# Nanobody substitutions against a PIN domain nuclease

The target is a PIN domain nuclease from a toxin-antitoxin system of Prosthecobacter debontii.

Target sequence: MNLLLDTQIFIWADQDKGKLSAAVQSAMEDRSNLLFISTASICEMQIKVQLGKLSIRKPLADLIEEYVSRDVLRVVPVYPEHTYALQQLPPLHRDPFDRLIVATALVEHSTILSVDEFVKQYAVPVIG

Starting nanobody, numbered sequentially: QVQLQESGGGLVQAGGSLRLSCAASGSIFEILLMGWYRQAPGKQRELVAAINSRGATYYANSVKGRFTISRDNAANTVYLQMNSLKPEDTAVYYCNVLILNPRRIVRTYWGQGTQVTVSS

Backbone model:
């Protein structure tokens, strides 16, 4: 499976694995699965770090490169097709980053790793 | 380029059932999402149910447990089984599809709408 981590799942996977559910941990540890993070999540984290609302263990670029260079995680850029797919998502919540993650999963046929109850309501597969 | 043909609407008494269908034809590469919207007079169009290519579903809270969305991928057709219908379900129901083409352009298409009327 192609697994798209939401922002919170990535943060917990890096800083507090005890908060990950057994289902999420099993999905991430399964060798047949590929793990992805969207540049929407990377953008969200960068903004929150600058606002003082998120603390990370090293500069974000170095943190992402650490996972990418070890082939643990792959980055999915937000392309125009992901933004156009937003047009048919219901207005369940206002978070543009979550909506872009859902739209990305729809276009790329990914399963989202998330605990967010609004993300689970969209027509995309979720493990959380 | 893409045509949607809706059917199955009509008049039904409260507590009754209807099944809507919508078949997509034309220049179709990949259907990402199929769904049903409804619009009652004087109200905004609302998403009722949607289903993606892998079978993941969304339902509006007002229809959960009463409506079931399904799709036949071979026929490019989406269905809405509407059970335990209420007068509040009276609306024009619109099929909607979200399509990715080979150039990775995403477009949405709408049906003409089918009237569902639930009498008390």

All structures and binding outcomes here are computed predictions, not measurements.

## CDR2 and CDR1

R54Q, in CDR2, scores above the starting sequence. Like the arginine, the glutamine lies against target H109 and hydrogen-bonds to its backbone, and it adds contact with target P125. A shorter, neutral side chain may fit better between these two loop residues. This mutant becomes the parent sequence, the best design so far and the base for further substitutions.

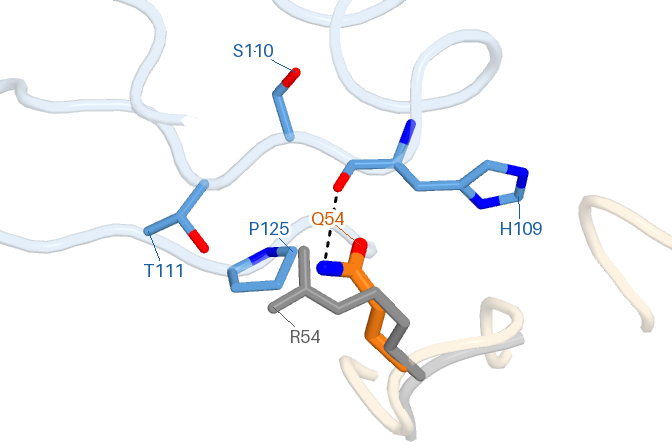
R54Q near target H109, S110, T111 and P125, with the old side chain gray, the new one orange and target residues blue. These views use one predicted model apiece and draw its polar contacts as dashes; the text follows the consensus of the predictions, so the two can differ.

L33N, in CDR1, scores below the parent sequence. Leucine rests on target L106, while asparagine keeps that contact and also reaches target Q88 with a hydrogen bond. The new bond probably does not repay the cost of placing a polar amide against a hydrophobic side chain. L33 stays.

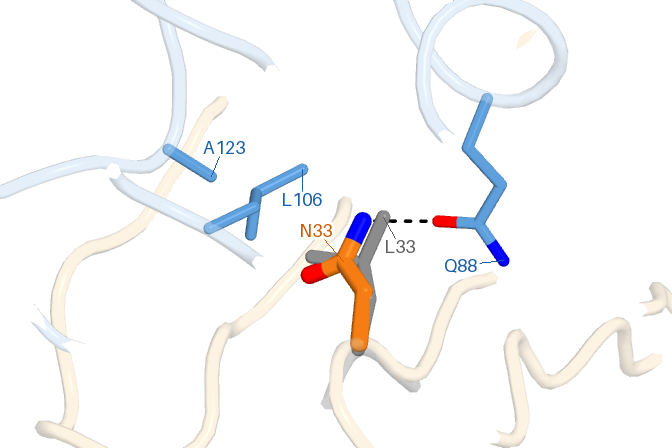
L33N with target Q88, L106 and A123.

With F29S, also in CDR1, the mutant scores above the parent sequence and replaces it. Neither phenylalanine nor serine touches the target consistently, so the contacts do not explain the gain.

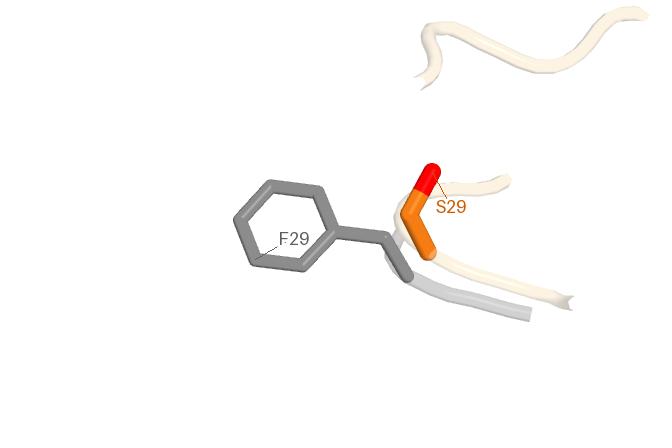
F29S, with no target residue near enough to be drawn.

## Beside target Q88

T108V, in CDR3, scores about level with the parent sequence. Valine has nearly the shape of threonine and sits against the same target residues, Q87 and Q88, which suggests that the hydroxyl matters little here. Elsewhere, binder L32 loses contact with target L106. The threonine is kept.

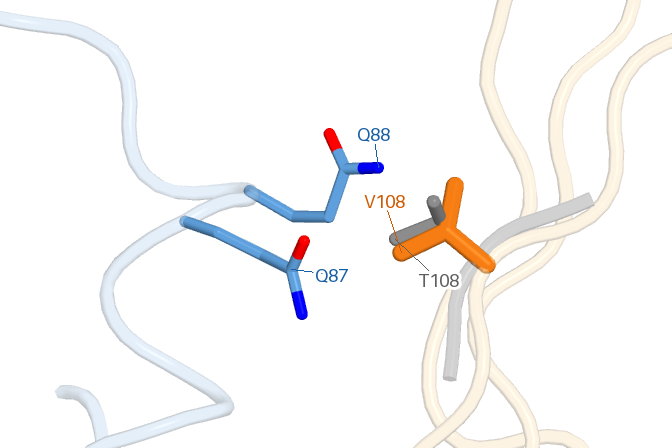
T108V with target Q87 and Q88.

## Around target P125 and H109

The CDR2 mutant A56V scores below the parent sequence. Both side chains lie on target A123, V124 and P125, but with valine present, binder Q54 loses its hydrogen bond to the target H109 backbone and its packing against H109 and P125. The two extra methyl groups may crowd this loop and displace the glutamine. A56 remains.

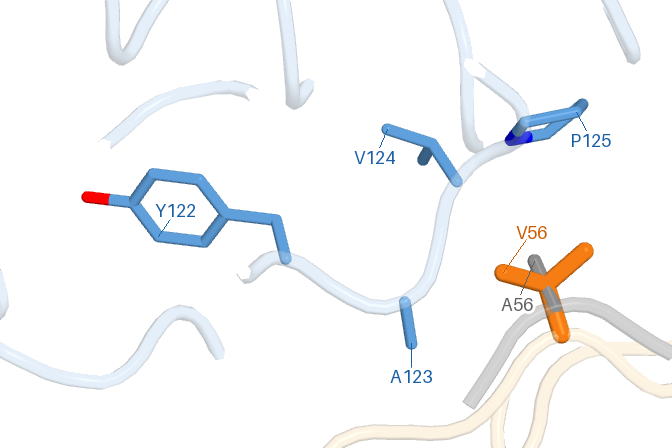
A56V with target Y122, A123, V124 and P125.

L32F, in CDR1, scores far below the parent sequence and is dropped. Leucine covers L106 and V107 on a target helix, whereas phenylalanine meets V107 and H109. Binder Q54 loses its hydrogen bond to the H109 backbone, and binder R104 loses both its packing on target E81 and its salt bridge to target E108. The ring seems too bulky for this patch, shifting the binder enough to disturb the other two CDRs.

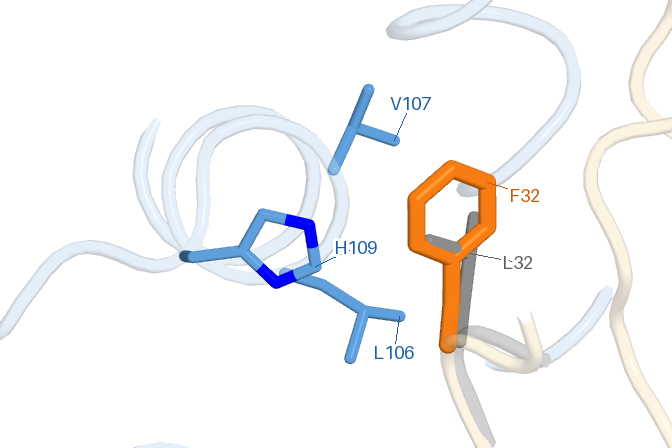
L32F with target L106, V107 and H109.

## CDR3 near target V107

For L100I, the mutant scores much the same as the parent sequence. Either isomer only grazes target E81 and V107, so moving the branch point probably has little to act on. The leucine stays.

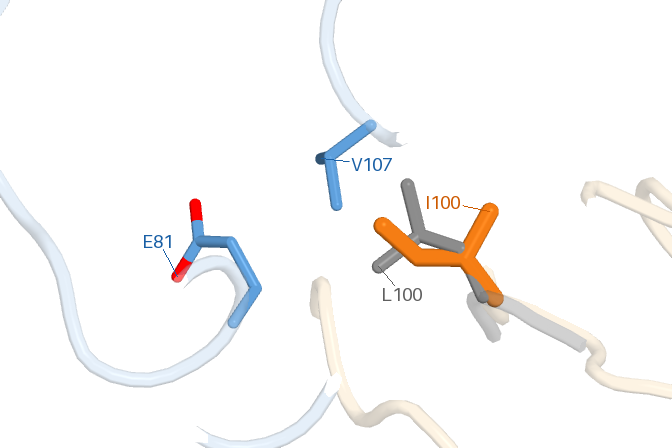
L100I with target E81 and V107.

## CDR2 along target A123

N52V scores below the parent sequence. Asparagine both touches target A123 and hydrogen-bonds to its backbone. Valine keeps the touch but has no polar group for the bond, and neighbouring binder S53 also loses its hydrogen bond to target H109. The amide, which is retained, appears to help hold CDR2 in position.

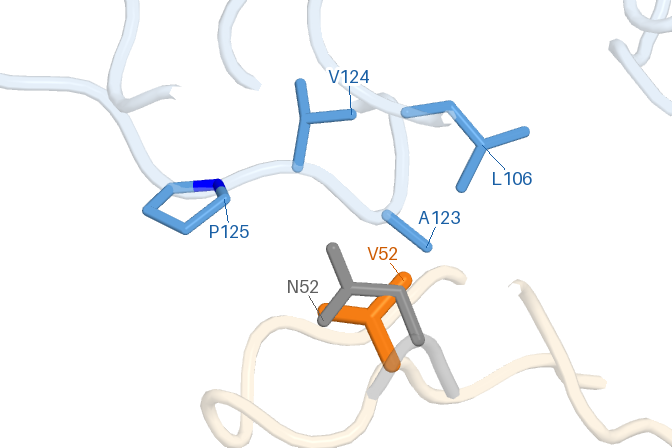
N52V with target L106, A123, V124 and P125.

Y58N gives a mutant that scores below the parent sequence. The tyrosine spans target P90, L92 and A123. Asparagine leaves P90 and L92 to sit against target Q121, Y122 and A123, hydrogen-bonding to the Q121 backbone, while binder V106 gains a backbone hydrogen bond with target Q87. These additions apparently cannot replace an aromatic ring covering nonpolar surface, and Y58 stays.

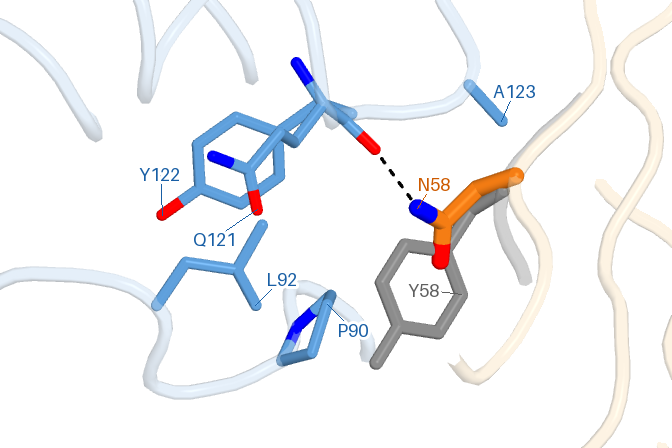
Y58N with target P90, L92, Q121, Y122 and A123.

## CDR1 at target H109

E30D scores above the parent sequence and is carried forward. Glutamate hydrogen-bonds to target H109 and leans against it, while aspartate keeps only the hydrogen bond. With one methylene fewer, it may make that bond at a smaller cost in flexibility.

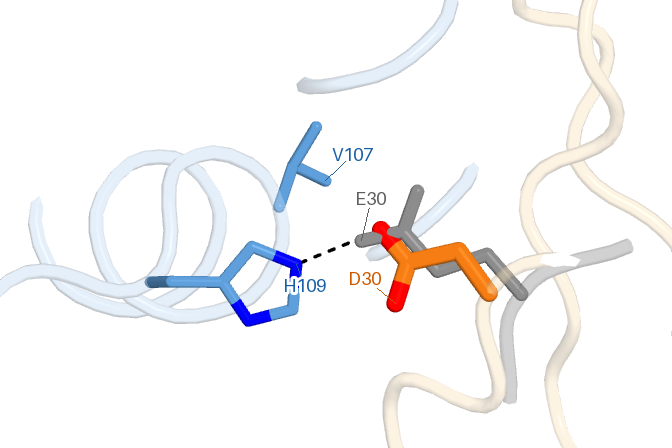
E30D with target V107 and H109.

## CDR3 and CDR2 from target E81 to A123

The CDR3 double mutant I105V/V106I scores above the parent sequence and takes its place. Binder position 105 has no consistent target contact before or after. At binder position 106, isoleucine meets the same helical target residues as valine, E81 and Y84, and its extra carbon may fill the space better. Because the substitutions come together, neither can be credited alone.

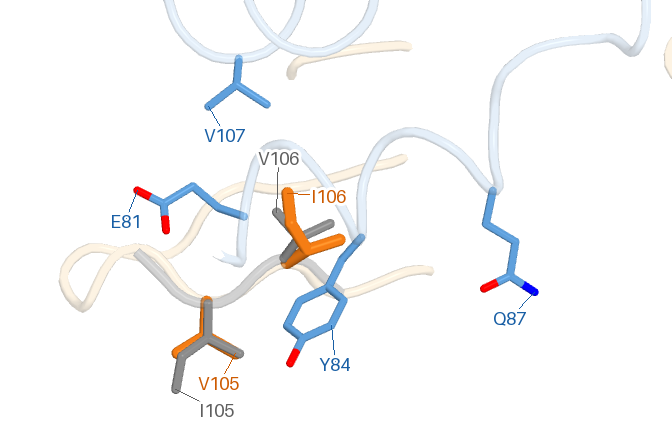
I105V/V106I with target E81, Y84, Q87 and V107.

N52G/R104A, which alters CDR2 and CDR3, scores far below the parent sequence. In the parent, binder N52 hydrogen-bonds to the target A123 backbone, and binder R104 lies against target E81 and forms salt bridges with E81 and E108. Glycine and alanine cannot supply these side-chain interactions, but the mutant has no reliably predicted placement, so its contacts are unknown and the loss cannot be divided between the substitutions. Neither is kept.

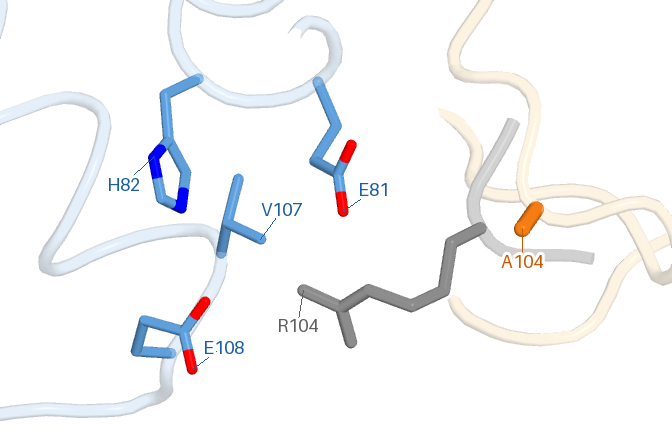
The R104A substitution with target E81, H82, V107 and E108.

Y58D, in CDR2, scores below the parent sequence and is set aside. Aspartate touches target Y122 and A123 but gives up the tyrosine's contacts with P90 and L92, and binder T108 comes away from target Q88. As with asparagine, a short polar side chain seems a poor cover for this nonpolar patch.

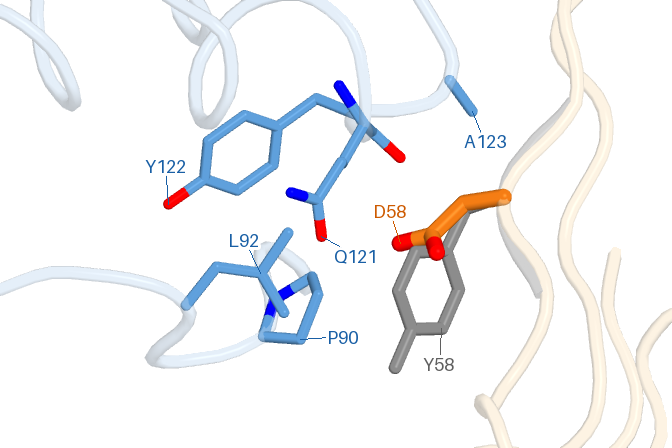
Y58D with target P90, L92, Q121, Y122 and A123.

With L33T/R104Y, in CDR1 and CDR3, the mutant scores far below the parent sequence. Threonine offers less hydrophobic surface than the leucine that rests on target L106, and tyrosine lacks the charge that pairs arginine with target E81 and E108. Either change could contribute, and the predicted complex is too uncertain to assign new contacts. Both are discarded.

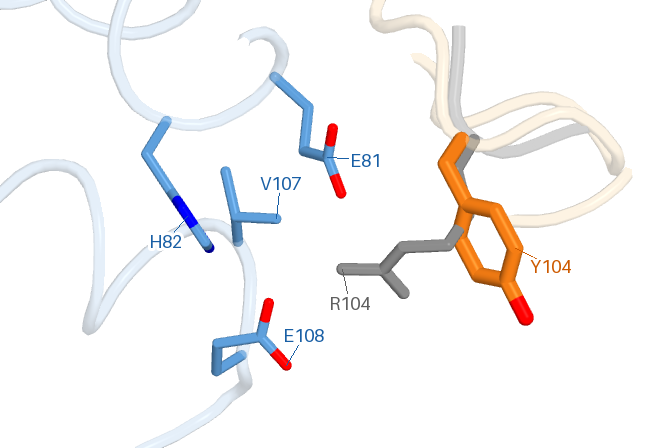
R104Y near target E81, H82, V107 and E108, with the mutant laid onto the parent's pose.

R104S on its own scores far below the parent sequence. Serine only brushes target E81, and both salt bridges disappear. Replacing the arginine is therefore enough for a large predicted loss, probably because its length and positive charge let it engage two glutamates at once. That fits both double mutants lacking it, without showing what their other substitutions cost. R104 stays.

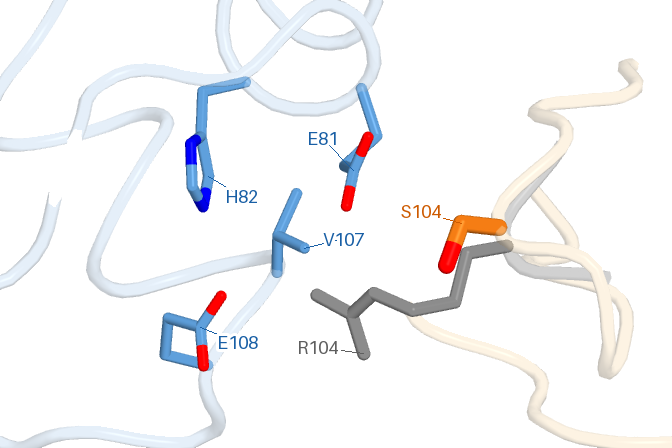
R104S with target E81, H82, V107 and E108.

## CDR3 at target Q88

L98F scores about even with the parent sequence. Leucine touches target Q88, and the larger ring also reaches target A85, Q87 and L106. However, binder framework residue Y37 loses its hydrogen bond to Q88, and binder T108 no longer rests on that residue. The gains and losses may cancel, and L98 is kept.

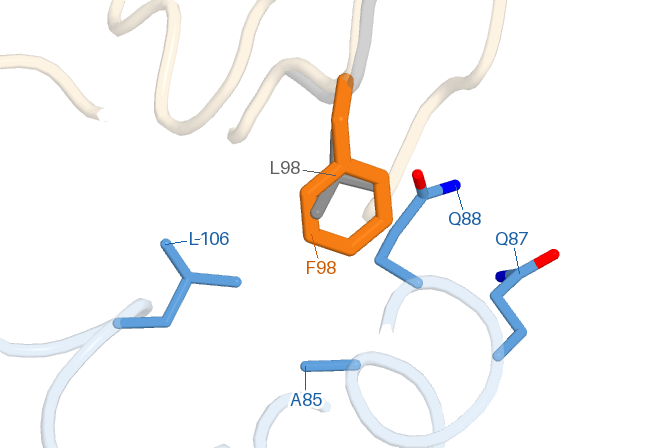
L98F with target A85, Q87, Q88 and L106.

## What this target wants from a binder

The best design carries F29S/E30D/R54Q/I105V/V106I. It scores far above the starting sequence, and its interface is predicted with confidence.

Final nanobody: QVQLQESGGGLVQAGGSLRLSCAASGSISDILLMGWYRQAPGKQRELVAAINSQGATYYANSVKGRFTISRDNAANTVYLQMNSLKPEDTAVYYCNVLILNPRRVIRTYWGQGTQVTVSS

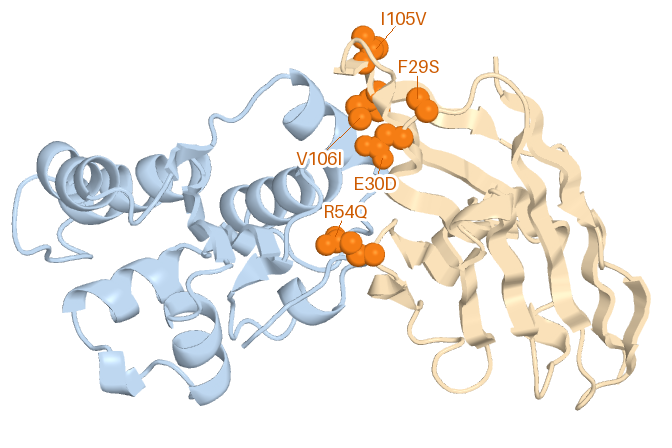
The final complex, with the target pale blue, the binder pale orange and side chains that differ from the start as orange spheres.

The predictions favor a long, positively charged side chain at binder position 104, where arginine bridges target E81 and E108. They also favor leucines at binder positions 32 and 33 over the hydrophobic patch of target L106 and V107, and the aromatic binder Y58 across target P90, L92 and A123.

Along the target's loops, the modelled preference is for polar or small side chains. Binder D30, S53 and Q54 hydrogen-bond to target H109, binder N52 bonds to the target A123 backbone, and binder A56 fits against target A123 to P125. The favored CDR3 pair V105/I106 places isoleucine on target E81 and Y84, and serine is preferred to phenylalanine at binder position 29, away from the interface. Binder positions 98, 100 and 108 tolerate the nonpolar substitutions tried. Framework Y37 and L47 meet target Q88 and P90 respectively, but are untested.

The predictions argue against removing the charge at binder position 104, adding bulk at 32 or 56, losing the amide at 52, or placing short polar residues at 33 or 58. An extra hydrogen bond or wider contact does not by itself improve predicted binding when it costs existing packing or bonds.